Designing a minibinder against a Roseateles DUF2218 protein

The target, a DUF2218 domain-containing protein from Roseateles: MSALPPPLAEGFLRLPLQSWAQLNTDRADAYLFKLAKHFAKKVPVQLSDELAQVEFAFGQCELRSPPGAQVLRIHCACAHAQAQTTMHAVLASHLALLNRQVPVELFWENLPC

The starting design, a 75-residue helical minibinder: SNWRKVFEEFIKQALEKGLIDEEMYEELMEMMEEFFKENIGEEEEDEDDDEVLEKAMDFMDEIAEIIESYWQALN

The two are predicted to dock like this:
Amino acid sequence: MSALPPPLAEGFLRLPLQSWAQLNTDRADAYLFKLAKHFAKKVPVQLSDELAQVEFAFGQCELRSPPGAQVLRIHCACAHAQAQTTMHAVLASHLALLNRQVPVELFWENLPC
Amino acid sequence: SNWRKVFEEFIKQALEKGLIDEEMYEELMEMMEEFFKENIGEEEEDEDDDEVLEKAMDFMDEIAEIIESYWQALN
């Protein structure tokens, strides 16, 4: 794949340990909105139709639901390995609550520094 | 329900990764049982309720904060 665009707003994912995953679901846009609205009660969140940018205490997270793709794409930035473990666990656990009937399968891939 | 399994696995993984000890594990499990007793009950008819989902997500956030604070206090 030679044309890998930066999918995110410049500078939002500012921390060095970056990772991403996808969740295949026909409810991706609903999951994006429910998570964004929930977290906005507690941390800064920027929300649009297909993108949520969440500033957790342990790092930055972008959620994207591309139109028609039936995927929820997740990108994270964390300062260190412990924060990344926390980020991944929080995201997976909240998605599992939303997904109820199926175990959440997230395959995290680290991005090069 | 499936939510109980989600919380149990979250707390269990915190123990397995060394973020909490057995004492905190037992305390979080008791908090989980109390959450389900007070909010979900024995009837599963209301699992589609957005209000109950929001309470479940709030409880998950609470547990995550407790785990983070406990780990920081030990390290």

The site centers on two target helices. One carries Lys34, His38, Lys41 and Lys42; the other runs from Gln82 past His94 to Leu97 and Leu98, with Arg100 in the loop beyond. The binder meets them mainly with its first and third helices. Every structure and binding outcome here is computed rather than measured. Each mutant is built on, and compared with, the best binder so far, called the template.

1. The first mutant is p.Asn2Arg/p.Trp3Met. Both original residues lie against target Arg100; Asn2 hydrogen-bonds to its backbone, and Trp3 to that of target Leu97. The change is predicted to help binding and becomes the template. Arg2 keeps its hydrogen bond and also reaches target Gln101, while Met3 only rests on Leu97. Binder Asp48 now engages Arg100 too, so a better fit around that loop may explain the gain.

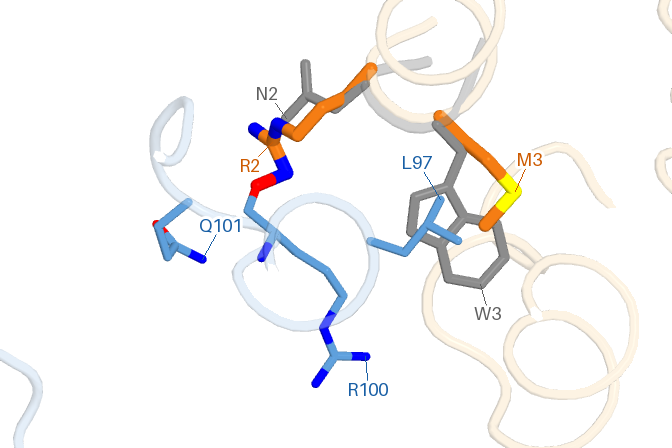
p.Asn2Arg/p.Trp3Met beside target Leu97, Arg100 and Gln101, with old side chains gray, new ones orange and target residues blue. Each close-up shows one of several predicted models, with close polar atoms joined by dashes; some don't hold up in repeat predictions, and the text doesn't count them.

2. In p.Asp61Gly/p.Trp71Phe, both positions sit on the third helix. Asp61 hydrogen-bonds to target His38 and His94 and forms a salt bridge with Lys42; Trp71 leans on target Gln82. In the model, the pair appears to compromise binding. Phe71 still meets Gln82, but Gly61 merely grazes His94, making the missing carboxylate the likelier cause.

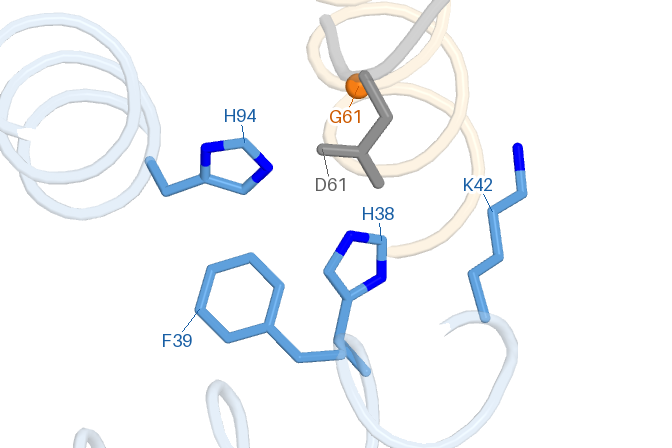
p.Asp61Gly with target His38, Phe39, Lys42 and His94.

3. Next, p.Glu47Lys/p.Ala64Ser alters a loop residue that brushes target Arg100 and a third-helix residue that brushes target Val90. Against the template, it confers diminished predicted binding. Neither new residue holds a contact, and binder Asp48 loses its hydrogen bond to Arg100. A lysine may be unwelcome so near that arginine.

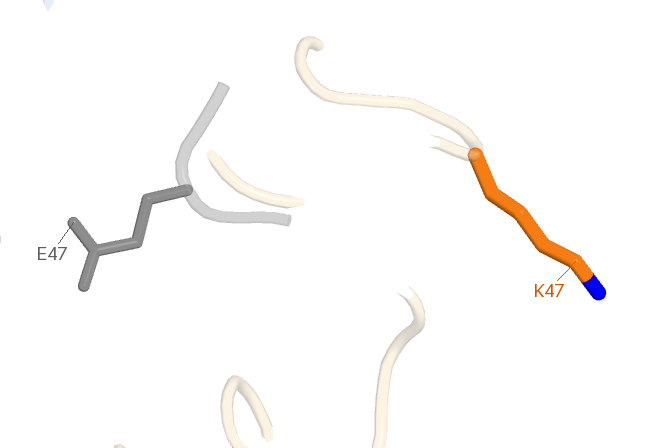
p.Glu47Lys, with the old binder overlaid on the new pose and no target residue close enough to draw.

4. With p.Leu19Lys/p.Glu68Arg, the binder swaps a loop leucine that skims target Gln82 and Thr85 and a third-helix glutamate hydrogen-bonded to target Thr86. Computed binding appears diminished. Neither positive side chain finds a steady partner, and the first helix loses some packing, suggesting that the damage spreads beyond the mutated positions.

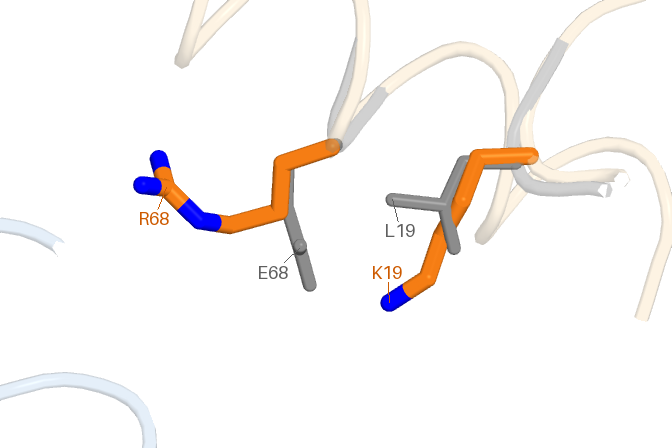
p.Leu19Lys/p.Glu68Arg, with the old binder overlaid on the new pose and no target residue within drawing range.

5. The mutant p.Glu9Ser/p.Met24Glu changes residues on the first and second helices that have no lasting contact with the target. It is predicted to bind more loosely. The replacements make no steady contact either, so the interface does not explain this result.

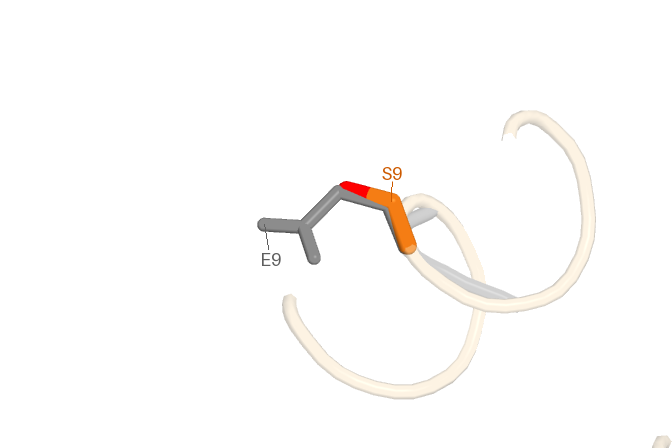
p.Glu9Ser, with no target residue near enough to show.

6. In p.Asp61Glu/p.Glu68Arg, the acid that links target His38, His94 and Lys42 grows longer, and the partner of target Thr86 reverses charge. The change is expected to hurt binding. Glu61 keeps those links and adds packing on target Phe39, while Arg68 gives up Thr86 and only skims target Ala57 and Phe58. Either could be responsible, though Arg68 has now appeared in both this setback and mutant 4.

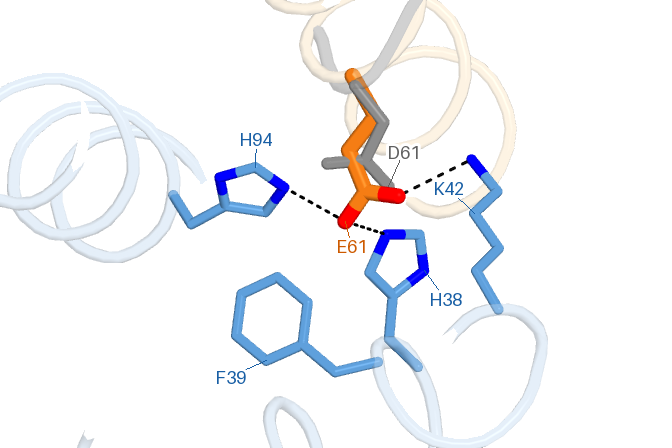
p.Asp61Glu among target His38, Phe39, Lys42 and His94.

7. Midway along the third helix comes p.Ala56Gly/p.Met60Leu. Ala56 touches target Leu97, and Met60 lies across Ser93, His94 and Leu97. By the calculation, this appears to boost binding, and both mutations enter the template. Leu60 covers the same patch, Gly56 nearly lets go of Leu97, and binder Leu19 settles onto target Gln82. Less flexible than methionine, leucine may seat the helix better, but the two mutations cannot be separated.

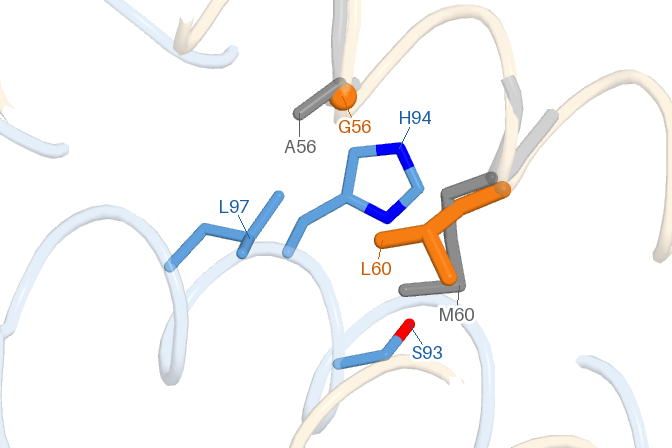
p.Ala56Gly/p.Met60Leu facing target Ser93, His94 and Leu97.

8. The pair p.Met57Leu/p.Asp61Glu changes neighbors on one helical face. Met57 rests on target His38 and His94, the histidines that Asp61 hydrogen-bonds. Relative to the template, it confers greatly diminished predicted binding. Leu57 still touches both, but Glu61 loses His94 and the salt bridge to target Lys42. A branched side chain beside a longer acid may fit this spot poorly.

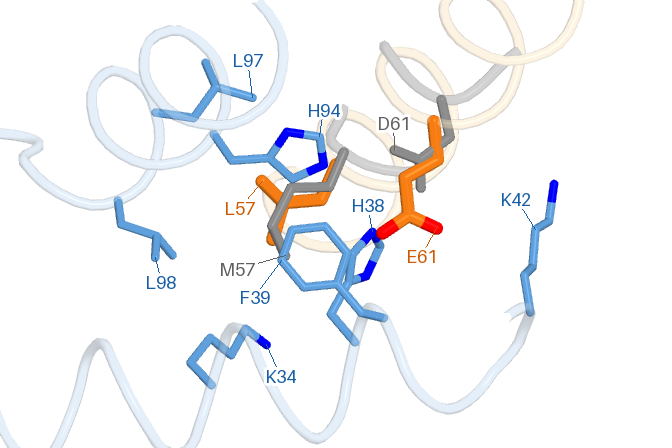
p.Met57Leu/p.Asp61Glu with target residues including His38, Phe39, Lys42 and His94.

9. Now consider p.Arg2Lys/p.Phe10Leu/p.Leu19Met/p.Asp58Glu. On the target, Arg2 currently hydrogen-bonds to the backbone of Ala96 and Leu97, Phe10 covers Ala89, Val90 and Ser93, Leu19 meets Gln82, and Asp58 pairs with Lys41 and Lys42. With these mutations, modelled binding appears diminished. Lys2 bonds to the Arg100 backbone instead, Leu10 and Met19 make only glancing contact, and Glu58 keeps just Lys41. Small losses probably add up, even though each swap is conservative.

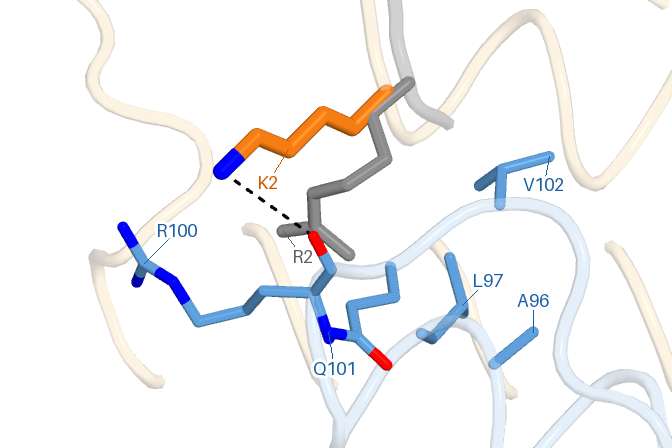
p.Arg2Lys near target Ala96, Leu97, Arg100, Gln101 and Val102.

10. The mutant p.Phe10Asp/p.Lys17Tyr/p.Asp48Ser/p.Asp61Glu replaces the ring over target Ala89 and Val90, the lysine on target Thr85, and the acids paired with target Arg100 and Lys42. It is predicted to bind far more loosely. Tyr17 retains Thr85, but Asp10 and Ser48 hardly reach the target, and Glu61 holds the histidines without the Lys42 salt bridge. Placing a charge beside a nonpolar patch plausibly adds to the cost of the lost ion pairs.

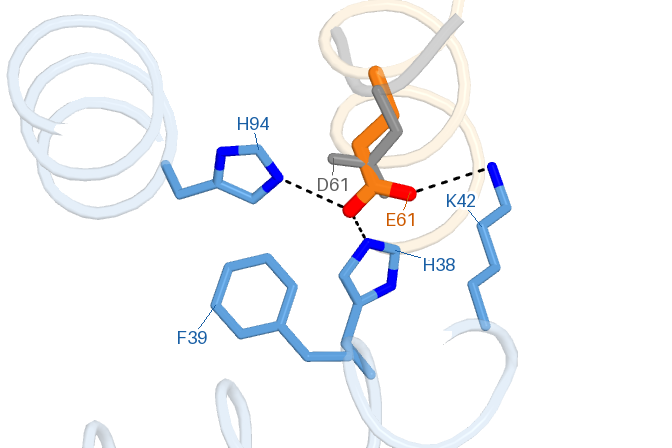
p.Asp61Glu alongside target His38, Phe39, Lys42 and His94.

11. In p.Phe7Leu/p.Asp48Glu, the original first-helix ring touches target Leu97, and the loop aspartate pairs with target Arg100. The change is roughly neutral for predicted binding, so the template stands. Leu7 leaves the interface and Glu48 only grazes Arg100, which suggests that neither original contact is essential.

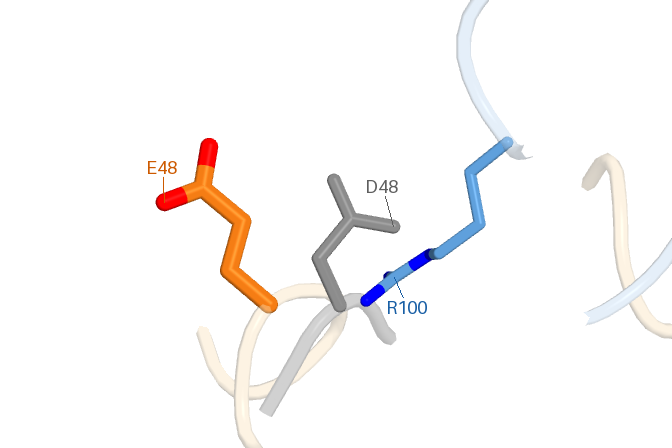
p.Asp48Glu next to target Arg100.

12. Next is p.Val6Ile/p.Asp48Ile/p.Leu60Gln/p.Trp71Met. Val6 and Leu60 both lie on target Ser93 and Leu97, Asp48 pairs with Arg100, and Trp71 rests on Gln82. In the computation, the set appears to compromise binding. Ile6 keeps most of its contacts, Ile48 shifts to target Gln101, and Met71 stays on Gln82. Gln60 hydrogen-bonds to Ser93 but releases Leu97. That lost packing may contribute, though no single mutation can be blamed.

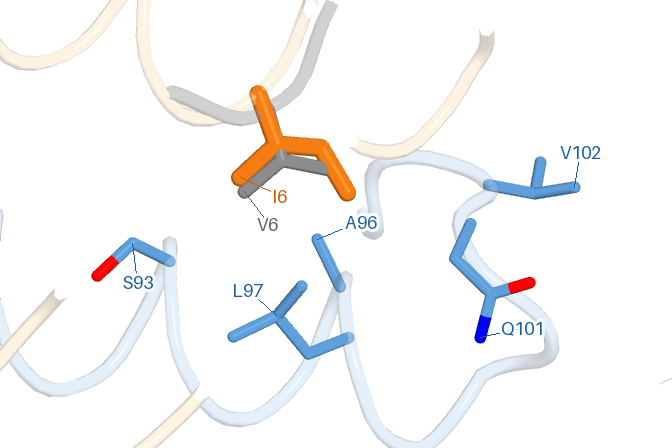
p.Val6Ile with target Ser93, Ala96, Leu97, Gln101 and Val102.

13. With p.Asp48Glu/p.Leu60Glu, glutamate replaces both the partner of target Arg100 and the leucine spanning target Ser93, His94 and Leu97. It confers essentially no change in predicted binding and is not kept. Glu48 maintains the salt bridge, and Glu60 preserves the packing while hydrogen-bonding to His94. That bonding may offset the cost of placing a charge in the interface.

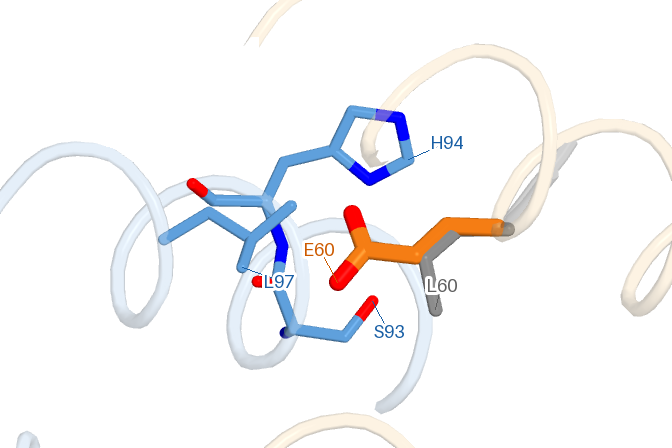
p.Leu60Glu against target Ser93, His94 and Leu97.

14. The mutant p.Asp46Glu/p.Glu68Val/p.Gln72Arg/p.Asn75Gln mostly alters the binder's C-terminal end. Of the original residues, only Glu68 has a steady contact, its hydrogen bond to target Thr86. Predicted binding appears enhanced, and this becomes the template. Val68 packs against target Phe58, Arg72 hydrogen-bonds to the backbone of target Ala57, and binder Trp71 takes over Thr86 while adding target Ala83. Glu46 stays clear and Gln75 just brushes target Gln82, so the gain likely reflects the third helix gripping a wider surface.

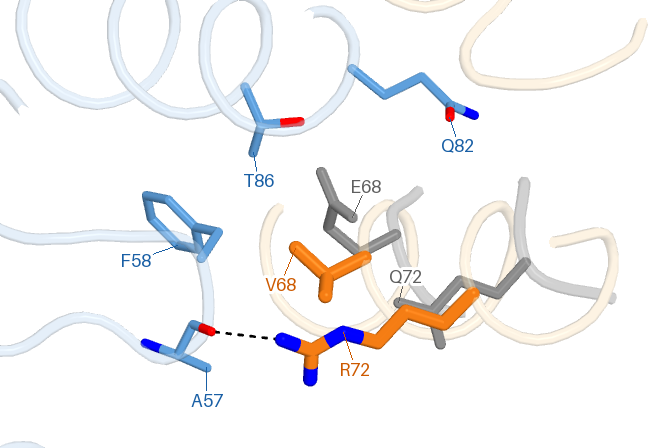
p.Glu68Val/p.Gln72Arg with target Ala57, Phe58, Gln82 and Thr86.

15. In p.Asp48Ile/p.Ile67Val, the outgoing aspartate lies against target Arg100, and the third-helix isoleucine skims target Thr86. The mutant is predicted to bind about as tightly as the template, which stays. Ile48 makes a backbone hydrogen bond with Arg100, and Val67 skims Thr86 as before. Position 48 seems not to need a negative charge.

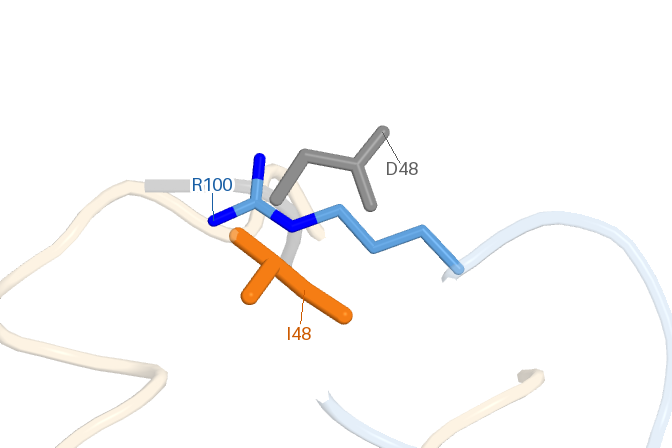
p.Asp48Ile beside target Arg100.

16. The pair p.Phe10Leu/p.Leu53Glu replaces the ring on target Ala89, Val90 and Ser93 and a third-helix leucine on target Leu97. The change is about neutral for modelled binding and is set aside. Leu10 retains only Ala89, while Glu53 forms salt bridges with target Lys34 and Arg100 and touches Leu98. The new ion pairs may compensate for the lost packing.

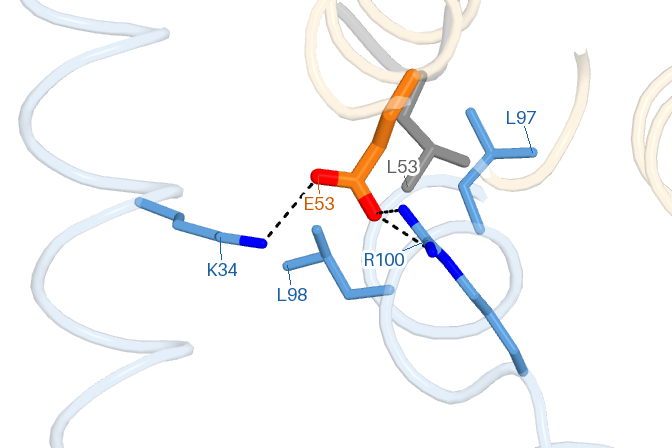
p.Leu53Glu among target Lys34, Leu97, Leu98 and Arg100.

17. With p.Leu53Ala/p.Asp58Leu, the binder trims its contact with target Leu97 and removes the acid paired with target Lys41 and Lys42. In the prediction, this appears to be neutral, leaving the template in place. Ala53 scarcely reaches the target, Leu58 leans on target His38, and binder Glu65 picks up Lys42 as Asp61 releases it. An acid-rich helix can apparently reshuffle its salt bridges.

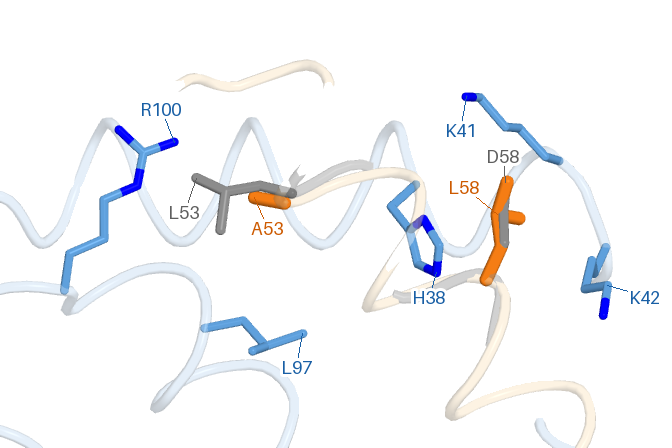
p.Leu53Ala/p.Asp58Leu with target His38, Lys41, Lys42, Leu97 and Arg100.

18. In p.Met57Tyr/p.Asp61Gln, the original methionine touches target Lys34, His38, His94 and Leu98, and the aspartate bonds to the histidines and Lys42. Against the template, the pair confers sharply diminished predicted binding. Tyr57 keeps the packing and adds Leu97, but Gln61 only rests on Lys42, and binder Asp58 loses its salt bridge there. Extra bulk seems unable to replace the polar network, and may itself disturb it.

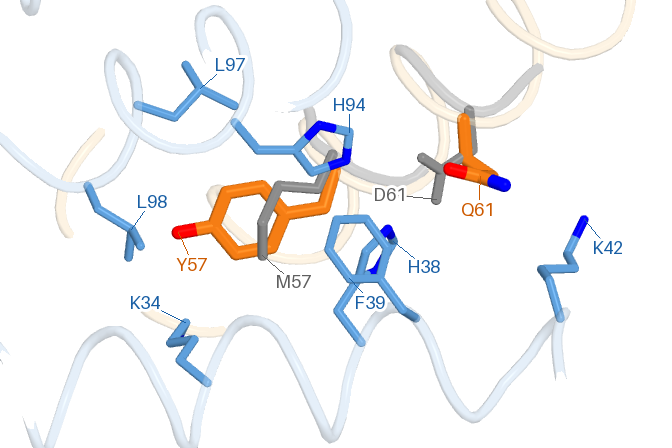
p.Met57Tyr/p.Asp61Gln with target residues including Lys34, His38, Lys42 and His94.

19. The mutant p.Arg2Tyr/p.Val6Leu/p.Leu53Ser/p.Leu60Tyr replaces the arginine bonded to the backbone of target Arg100, along with the residues at 6, 53 and 60 that surround target Leu97. Computed binding appears greatly diminished. Tyr2 loses the hydrogen bond, Ser53 makes only faint contact, and Tyr60 bonds to target Ser93 but leaves His94. Binder Phe10 also loses its packing, so the larger Leu6 and Tyr60 may be wedging the first helix away.

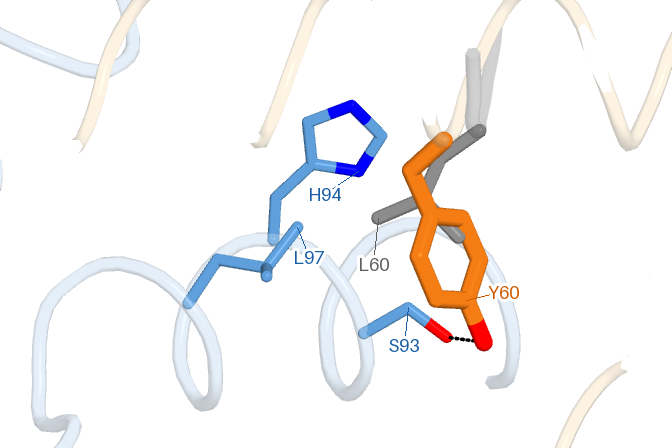
p.Leu60Tyr opposite target Ser93, His94 and Leu97.

The best design is mutant 14, which carries forward the mutations of mutants 1 and 7. It is predicted to bind far better than the starting design, with a confidently modelled interface.

Its sequence: SRMRKVFEEFIKQALEKGLIDEEMYEELMEMMEEFFKENIGEEEEEEDDDEVLEKGMDFLDEIAEIIVSYWRALQ

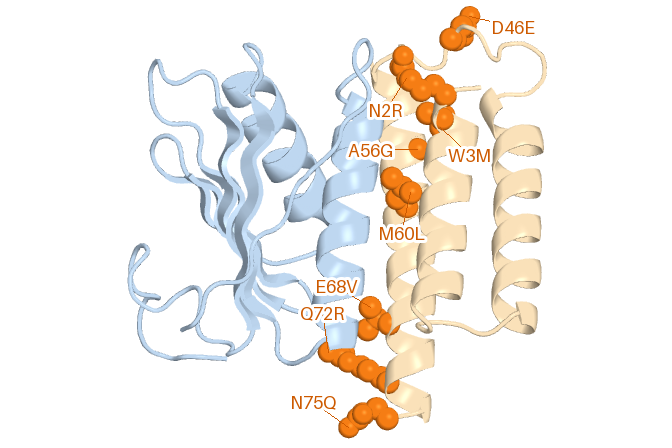
The final complex, with the target pale blue, the binder pale orange and side chains that differ from the start as orange spheres.

For this target, the predictions favor a short acid at binder position 61, hydrogen-bonded to target His38 and His94, with a flexible methionine beside it at 57. Every mutant that alters Asp61 fares worse, even with glutamate, although each carries other mutations too.

Along the target helix from Ala89 to Leu97, the models favor nonpolar packing from binder Val6, Phe10 and Leu60. Glutamate can serve at 60, where it keeps the packing and bonds to His94. At the ends of the interface, they favor binder Arg2 on the backbone near target Arg100, and Val68, Trp71 and Arg72 against the target's Ala57–Phe58 loop and Gln82–Thr86 stretch. Binder positions 7, 48, 53 and 58 are more forgiving, though acids on the third helix suit the target's lysines.

The choices to avoid, all inferred from combined mutations, are tyrosine at 57 or 60, aspartate at 10, lysine at 19 or 47, and arginine at 68.